Biochemist: The target is a Zn-ribbon domain-containing OB-fold protein from Bacteria, and the sequence may be just one domain of it. Target sequence: MTNSSKTLKNEKNQDWILIQPGLFDFPVEEGQYPALLANRCTSCGRSFFPKRTLCPHCFEQGEMEDIALDRRGVIYVCTVVHIPSPAGIKAPYSYGYVDIPANSIRVFALFTGGDPYSFQSGQEVELVLEPIKKEQQGQQIIGYKFKPLS
The binder is an 83-residue minibinder. Starting sequence: GYEEALKELERLAEENEFFKIPAKELIEELNSADSPREKLAFVEDNYPDARLQYLFFGDEEAFERLEKIFEKLFAELKKEENQ

The two are predicted to dock like this:
């Protein structure tokens, strides 16, 4: 038996759900920042996002340790998409990969907080949570993106 | 084989804007790898990333093509590793 979406502390004030439970930490108190939830193989030191149940390099011999990724990153590569996604993301929008130096990892990201054409490799960015799409019942689906570092 | 799966990945990258960058990055990683084990690790590491991108973009047809490509890469690389 599996349950669908996970609810949050403020659900009576908000009509939204997480795109995937356990993918990121949603801040519930003032002064907290969001974090991507990853793990790291203690045998080889590699970090993985999304989390792995088994290290791809060490297999059964690798022990996976949960970690929260740093919120600051650097755009590795990006591109602009000129067609709406089937999930309802309106064009144009930018996506690519972000390096998170503190954790030596590269993650998929949508970009926001600026003109989609303005993002470039080497640009400093920070993690944000915001609506990605809507469910059929009008609920907003919250995902992660990166925006220019303020 | 392996080369055929790689060509299919290249075609996906040219045809689909949602997977263009991830496909190009994987192709570069595979071409730079020195062993079947290293290539296998790159493929293993990229599959959850591709599934995440499907979660955001919703292009089921493109994702199913990518899954078949991954299945071929896994099978061929495992054969090479055992030799």
């Amino acid at each position: 038996m599996t349950n669908s979406s996970k609810t949050l502390k403020n659900e009576k004030n908000q009509d939204w759900i997480l795109i995937q439970p356990g993918l990121f930490d949603f801040p519930v108190e003032e002064g907290q920042y969001p974090a991507l939830l990853a793990n790291r193989c203690t045998s080889c030191g590699r970090s993985f996002f999304p989390k792995r149940t088994l290290c791809p390099h060490c297999f059964e011999q690798g022990e996976m340790e949960d970690i929260a990724l740093d919120r600051r990153g650097v755009i590795y590569v990006c591109t602009v998409v000129h067609i709406p996604s089937p999930a309802g993301i309106k064009a144009p929008y930018s996506y690519g990969y972000v390096d998170i130096p503190a954790n030596s990892i590269r993650v998929f990201a949508l970009f926001t907080g600026g003109d989609p054409y303005s993002f470039q490799s080497g640009q400093e960015v920070e993690l944000v949570l915001e609506p990605i799409k809507k469910e059929q019942q009008g609920q907003q689906i919250i995902g992660y993106k990166f925006k220019p570092l303020s | 084989g392996y080369e055929e799966a790689l060509k299919e990945l290249e075609r996906l990258a040219e045809e689909n804007e949602f997977f263009k960058i991830p496909a190009k990055e994987l192709i570069e990683e595979l071409n730079s790898a020195d062993s079947p084990r290293e290539k296998l690790a790159f493929v293993e590491d990229n599959y959850p990333d591709a599934r995440l991108q499907y979660l955001f973009f919703g292009d089921e047809e493109a994702f199913e093509r990518l899954e078949k490509i991954f299945e071929k890469l896994f099978a061929e690389l495992k054969k090479e590793e055992n030799q």
How does it sit on the target?

Structural biologist: Mostly through helix 3, with the loop before helix 2 and helix 2 itself alongside. On helix 3, the binder's L52 packs on the target's L23, P50, F108 and Y144, and the binder's F57 reaches S85, I89, Y93, Y95, F108 and L110. The binder's D45 forms a salt bridge with the target's R52. On helix 2, the binder's I21 lies against V77, C78, T79, Y95 and Y97 of the target. In the loop, the binder's F18 packs on V81, I83, S85 and P86. All of this is computed, not measured: a structure prediction model supplies the poses, and its view of each interface supplies the verdicts. Whether any version really binds is unknown.

Biochemist: Start with the middle of helix 3. Does L52F make the binder bind the target better?

Structural biologist: No, it is predicted to bind much worse, so the baseline stays. L52 sits among the target's L23, P50, F108 and Y144, whereas F52 can't be placed there with confidence. Both side chains are greasy, so my inference is that the larger aromatic ring doesn't suit the space that leucine fills.

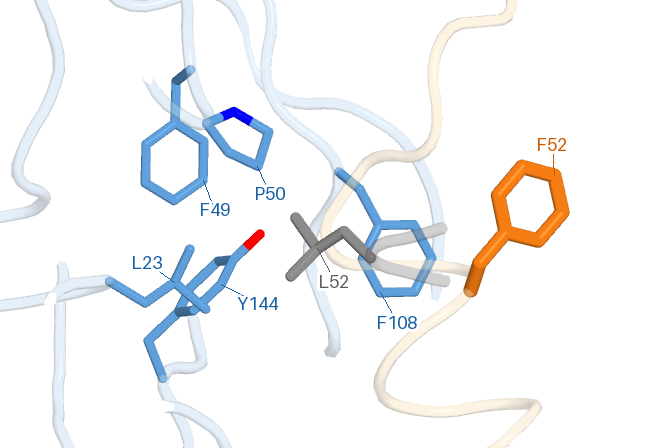
Close-up of L52F, with the old side chain in gray, the new one in orange and the target's L23, F49, P50, F108 and Y144 in blue. Each close-up shows one of several predicted models, with close polar atoms joined by dashes; the description keeps to bonds found in a majority of the models.

Biochemist: Further up helix 3, the binder's R37 is near the target's H57 and F59. Is the R37K variant a gain or a loss for binding?

Structural biologist: Seemingly neither; the prediction is a wash, and R37 stays in the baseline. R37 only grazes H57 and F59, and K37 has no lasting contact with the target. The positive charge is kept and there is little contact to lose, which probably explains the small effect.

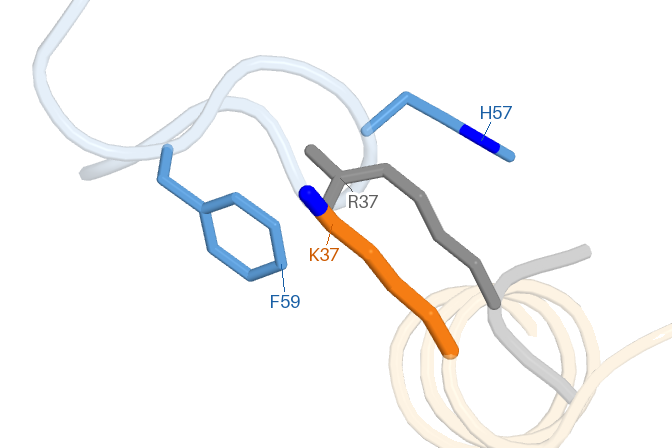
Close-up of R37K near the target's H57 and F59.

Biochemist: Then the loop after helix 3, where the binder's D59 packs on the target's P86. Would the D59Y variant outcompete the baseline?

Structural biologist: No, plausibly it would lose; predicted binding is worse, and D59 stays. Y59 still packs on P86, just as the aspartate does. The listed contacts therefore don't explain the drop, and I'd leave the cause open.

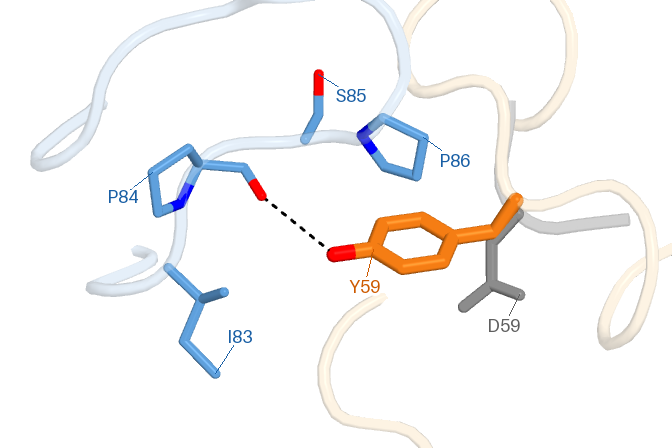
Close-up of D59Y beside the target's I83, P84, S85 and P86.

Biochemist: On helix 2, does I21L make the binder bind better?

Structural biologist: Yes, predicted binding goes up, and L21 joins the baseline. Leucine keeps every contact isoleucine had, with V77, C78, T79, Y95 and Y97 of the target, and its backbone adds an H-bond to Y95. Elsewhere, the binder's L52 now also packs on the target's F49. The two side chains match in size and greasiness, so the gain may come from a slightly better fit.

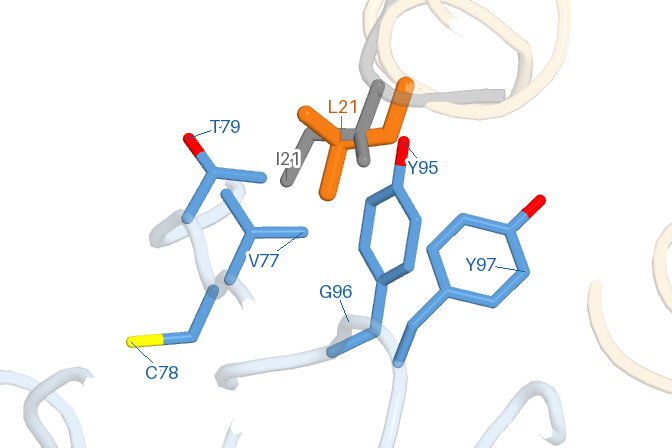
Close-up of I21L against the target's V77, C78, T79, Y95, G96 and Y97.

Biochemist: Next door, the binder's P22 packs on the target's Y97. Is the P22A variant a gain or a loss?

Structural biologist: Seemingly a gain, and a large one by prediction, so A22 is carried forward. The contacts don't explain it. A22 hardly meets Y97, the binder's E17 side chain loses its H-bond to the backbone of H82, F18 no longer packs on V81, and L21 gives up its new backbone H-bond to Y95. The one addition is an H-bond from the binder's R51 to the target's Q20.

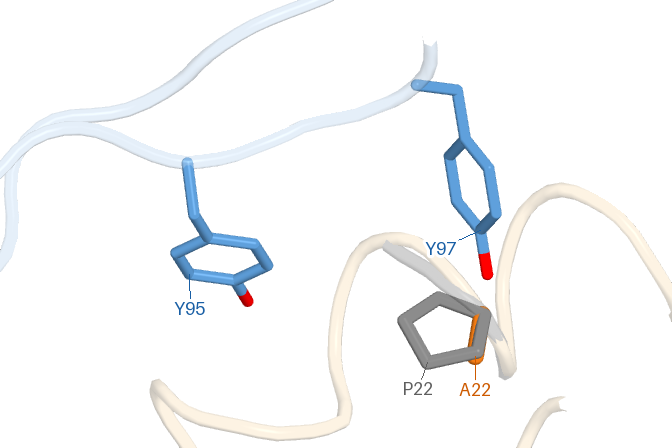
Close-up of P22A near the target's Y95 and Y97.

Biochemist: Back on helix 3, the binder's L55 packs on the target's I19 and Q20. Would the L55D variant outcompete the baseline?

Structural biologist: Plausibly not; they look evenly matched in the prediction, and L55 stays. D55 still packs on I19, swaps its packing on Q20 for an H-bond, and keeps the backbone H-bond to K133. The binder's F42 picks up the target's H57, while R51 loses its H-bond to Q20. A polar contact may be making up for the lost greasy one.

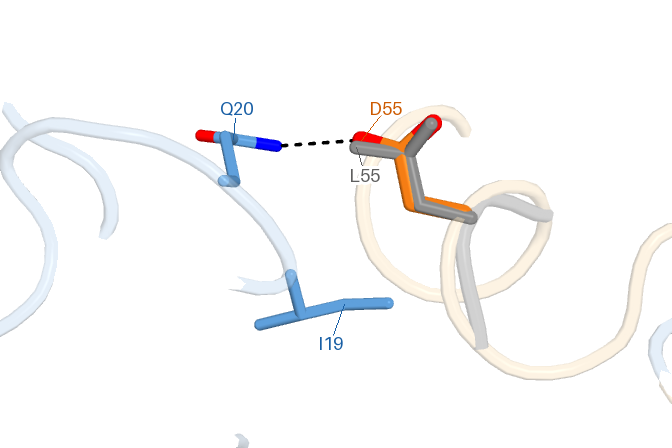
Close-up of L55D beside the target's I19 and Q20.

Biochemist: Does L21Y, at the helix 2 position now holding leucine, improve binding?

Structural biologist: No, predicted binding is worse, and L21 remains. Y21 still packs on the target's V77, T79, Y95 and Y97 but loses C78. The binder's E25 also stops packing on Y97, though F42 gains H57. Tyrosine is bulkier and more polar than leucine, which probably suits this greasy patch less well.

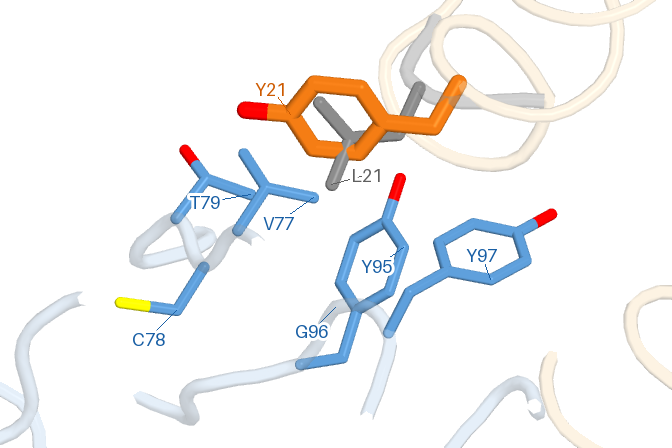
Close-up of L21Y against the target's V77, C78, T79, Y95, G96 and Y97.

Biochemist: The binder's Q53, on helix 3, H-bonds to the target's Y97 and packs on F108. Gain or loss for the Q53R variant?

Structural biologist: Seemingly a loss, and a large one by prediction; Q53 stays. R53 keeps both of those contacts and even packs on Y97, while the binder's L21 loses its own packing on Y97. The contacts alone don't account for so big a fall. The added positive charge and length may be unwelcome here.

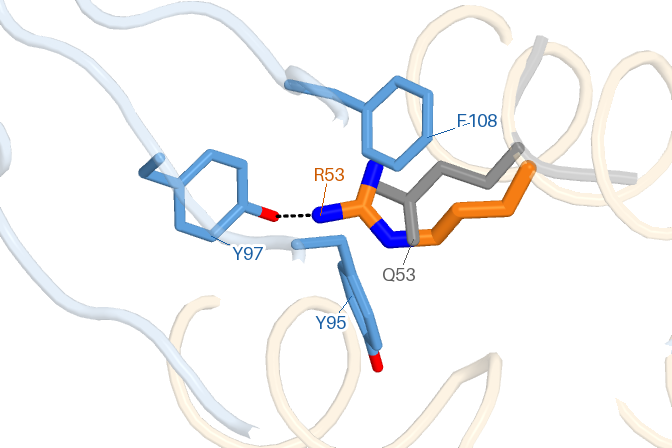
Close-up of Q53R beside the target's Y95, Y97 and F108.

Biochemist: Now four mutations at once: E17R in the loop, with D45T, R51K and L52F on helix 3. Would that variant outcompete the baseline?

Structural biologist: No, plausibly it would lose badly, so none of the four is kept. In the baseline, the binder's E17 packs on V81 and its backbone H-bonds to Y95, D45 has its salt bridge with R52, R51 H-bonds to Q20, and L52 packs on F49, P50, F108 and Y144. None of the four replacements can be placed with confidence. L52F is predicted to do great harm by itself in the starting design, so it is a likely contributor, but the other three can't be judged separately.

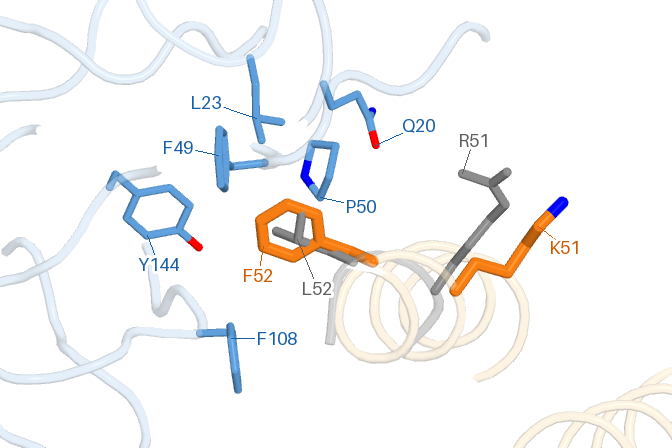
Close-up of L52F and R51K near the target's Q20, L23, F49, P50, F108 and Y144.

Biochemist: At the end of helix 3, does F57M make the binder bind better?

Structural biologist: No, it is predicted to bind far worse, and F57 stays. M57 keeps the backbone H-bonds to the target's S85 and A87 and still packs on Y93, Y95 and F108, but it loses S85, I89 and L110 as packing partners. The binder's F56 gains G143, and E25 loses Y97. Methionine has no aromatic ring, and that ring is probably what spans this broad greasy surface.

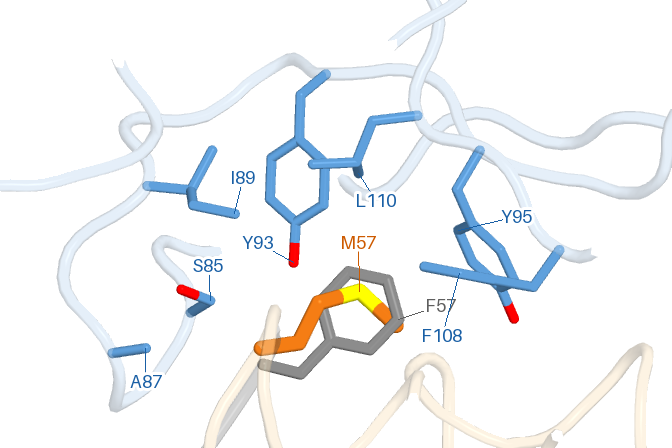
Close-up of F57M among the target's S85, A87, I89, Y93, Y95, F108 and L110.

Biochemist: Another set of four: E17P and F18H in the loop, E28R on helix 2 and F56V on helix 3. Is that variant a gain or a loss?

Structural biologist: Seemingly a gain by prediction, and all four enter the baseline together. P17 packs on the target's V81 and now I83. H18 gives up I83 and P86, keeps S85, and both packs on and H-bonds to Y93. The backbones of both residues still H-bond to Y95. R28 comes close to the target's R106, a like charge that looks unhelpful. V56 keeps F108, L110 and I132 but drops I19 and Y144. The binder's K20 loses its contacts with T79, and R51 its H-bond to Q20. With four changes at once, no single one can be credited.

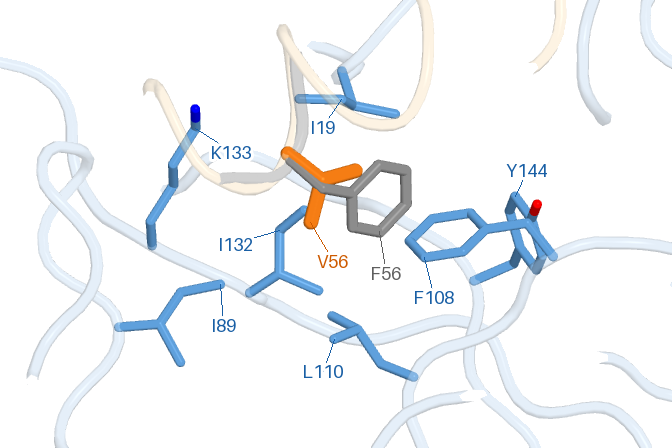
Close-up of F56V near the target's I19, I89, F108, L110, I132, K133 and Y144.

Biochemist: Would a variant with L21E on helix 2 and E44Q, D49I and L55V on helix 3 outcompete this baseline?

Structural biologist: Plausibly not; they look evenly matched in the prediction, so none is adopted. E21 keeps V77, T79, Y95 and Y97 of the target but loses C78. Q44 touches P56 and F59 only lightly. I49 trades the aspartate's H-bond to Y97 for several faint contacts, and V55 keeps I19 but not Q20. The backbone of the binder's V56 gains an H-bond to K133. Gains and losses may be cancelling, so this doesn't show that glutamate alone is harmless at position 21.

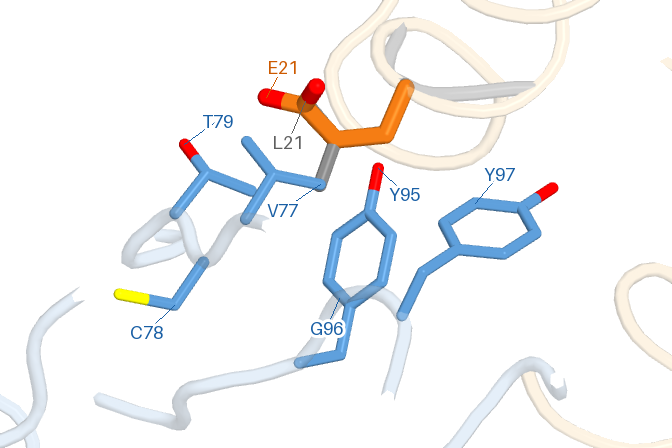
Close-up of L21E against the target's V77, C78, T79, Y95, G96 and Y97.

Biochemist: The binder's K20, at the start of helix 2, brushes the target's T79 and Y95. Does K20P help?

Structural biologist: No, predicted binding drops sharply, and K20 stays. P20 still brushes Y95 but not T79. So slight a change in contact doesn't explain so large a loss. Proline is rigid, and it may disturb the binder's own backbone here, but that is a guess.

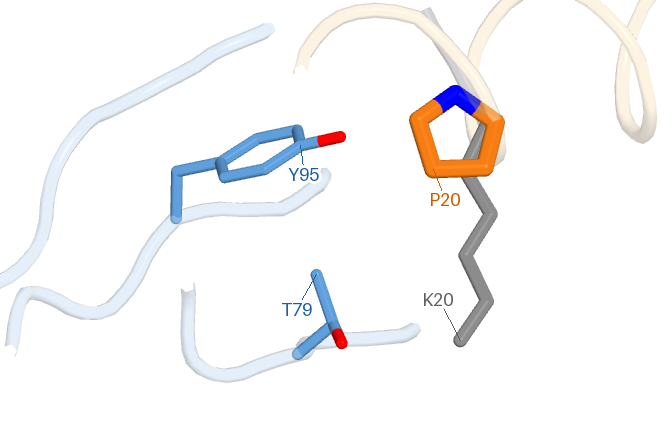
Close-up of K20P near the target's T79 and Y95.

Biochemist: What about E44L, D45A and F57Q on helix 3 with D59I in the loop: gain or loss?

Structural biologist: Seemingly a loss, and a large one by prediction; all four are dropped. Q57 keeps its backbone H-bonds to S85 and A87 and H-bonds to Y93, but packs only on F108. A45 loses the salt bridge with the target's R52 and the packing on F48. L44 packs on F59, and I59 hardly meets P86. The binder's H18 gains V81, I83 and P86. Losing the aromatic ring at 57 is a likely contributor, given F57M, but the shares can't be separated.

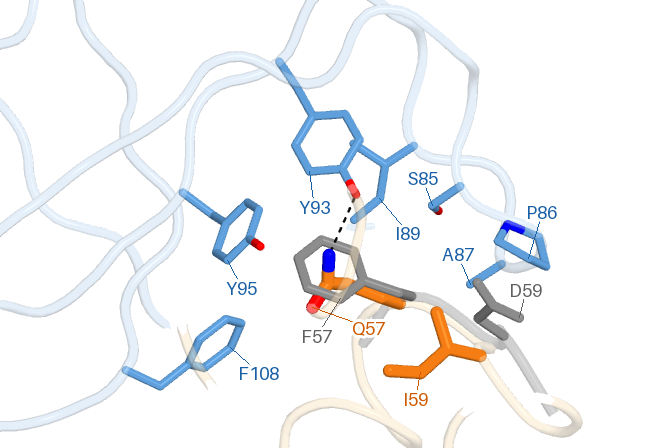
Close-up of F57Q and D59I near the target's S85, P86, A87, I89, Y93, Y95 and F108.

Biochemist: The binder's A41 packs on the target's H57 from helix 3. Would the A41G variant outcompete the baseline?

Structural biologist: Plausibly not; the two are predicted to be about even, and A41 stays. G41 only skims P56 and H57. Alanine's side chain is tiny to begin with, so there is probably little binding to lose.

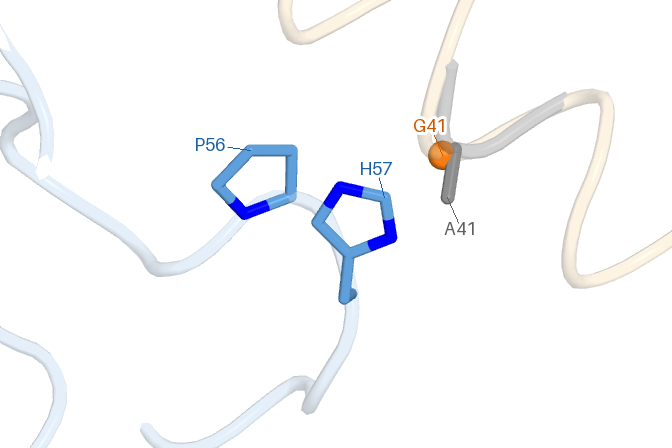
Close-up of A41G beside the target's P56 and H57.

Biochemist: Does R51Y, also on helix 3, make the binder bind better?

Structural biologist: No, predicted binding stays about the same, and R51 is kept. In this baseline R51 merely grazes the target's Q20, and Y51 does likewise. Such a marginal contact probably makes the side chain's identity matter little.

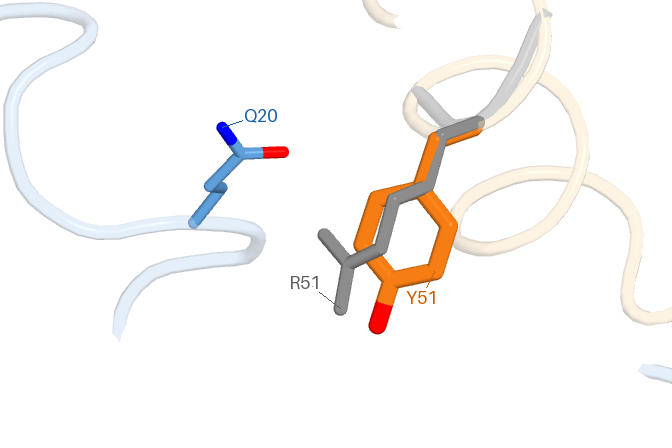
Close-up of R51Y near the target's Q20.

Biochemist: And E80I, out on helix 4?

Structural biologist: Seemingly neither gain nor loss in the prediction, so E80 stays. Neither side chain has a steady contact with the target, which fits the lack of effect.

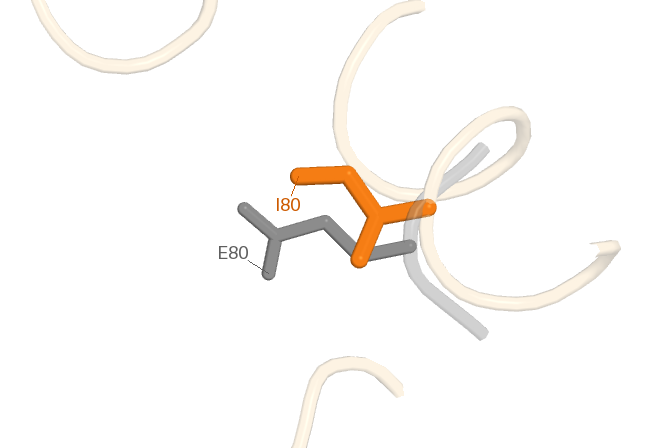
Close-up of E80I, where no target residue is close enough to be drawn.

Biochemist: Position 21 again, with the side chain removed: would the L21G variant outcompete the baseline?

Structural biologist: No, plausibly it would lose by a wide margin, and L21 stays. G21 has no steady contact where leucine packs on the target's V77, C78, T79, Y95 and Y97. The binder's H18 also loses its backbone H-bond to Y95, and E25 its salt bridge with R106, while R28 moves out of R106's reach and P48 gains P50. The missing greasy side chain is the likeliest reason.

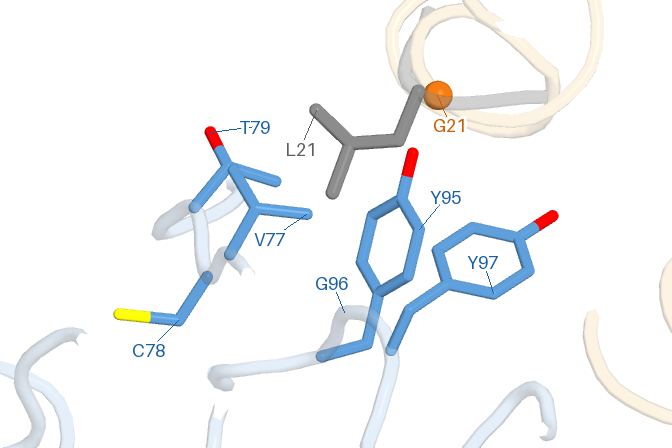
Close-up of L21G against the target's V77, C78, T79, Y95, G96 and Y97.

Biochemist: Does Q53I, on helix 3, improve binding?

Structural biologist: No, predicted binding stays about the same, and Q53 is kept. I53 still packs on the target's F108 but loses the H-bond to Y97. The binder's D49 also gives up its H-bond to Y97 and forms a salt bridge with R52 instead. Kept packing and the new salt bridge may offset what is lost.

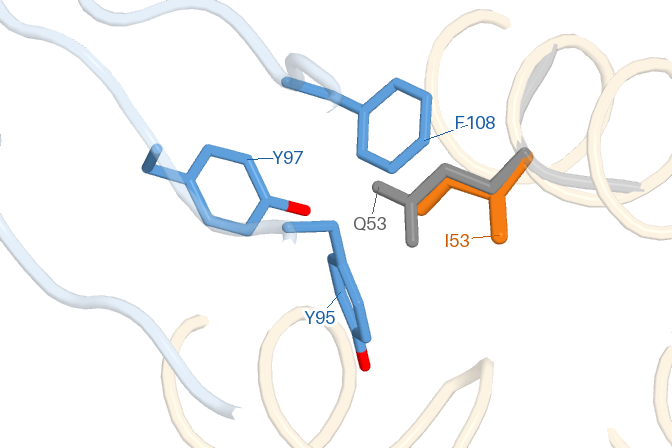
Close-up of Q53I beside the target's Y95, Y97 and F108.

Biochemist: So which design is the overall best?

Structural biologist: The one carrying I21L, P22A, E17P, F18H, E28R and F56V, predicted to bind far better than the start. Final sequence: GYEEALKELERLAEENPHFKLAAKELIRELNSADSPREKLAFVEDNYPDARLQYLVFGDEEAFERLEKIFEKLFAELKKEENQ

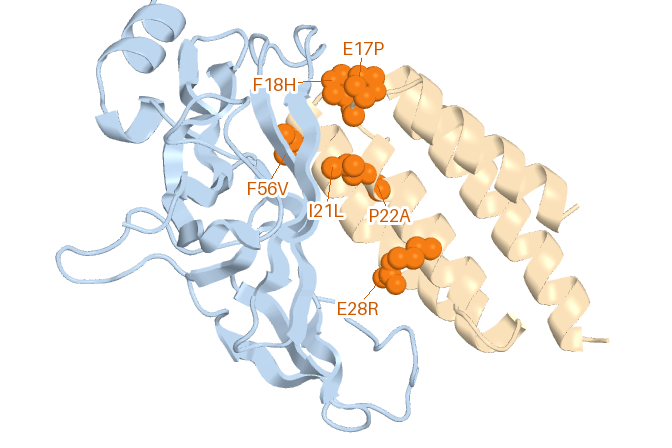
The whole final complex, with the target in pale blue, the binder in pale orange and the side chains that differ from the start as orange spheres.

Biochemist: What, then, does this target want from a binder?

Structural biologist: The predictions favor greasy side chains of the right size at three binder positions. Position 52 wants leucine, facing the target's L23, P50, F108 and Y144; avoid phenylalanine. Position 57 wants phenylalanine, across I89, Y93, Y95, F108 and L110; methionine fails alone, and glutamine fails in company. Position 21 favors leucine over isoleucine, tyrosine and especially glycine, while glutamate is tested only alongside other changes.

Around these, position 22 favors small alanine over proline, and position 53 accepts glutamine or isoleucine but not arginine. Avoid proline at 20 and tyrosine at 59. The set P17, H18, R28 and V56 is favored only as a group. D45's salt bridge with the target's R52 looks worth keeping, though its loss is never tested alone. Positions 37, 41, 51, 55 and 80 tolerate the single changes tried, so they are the freer places to vary.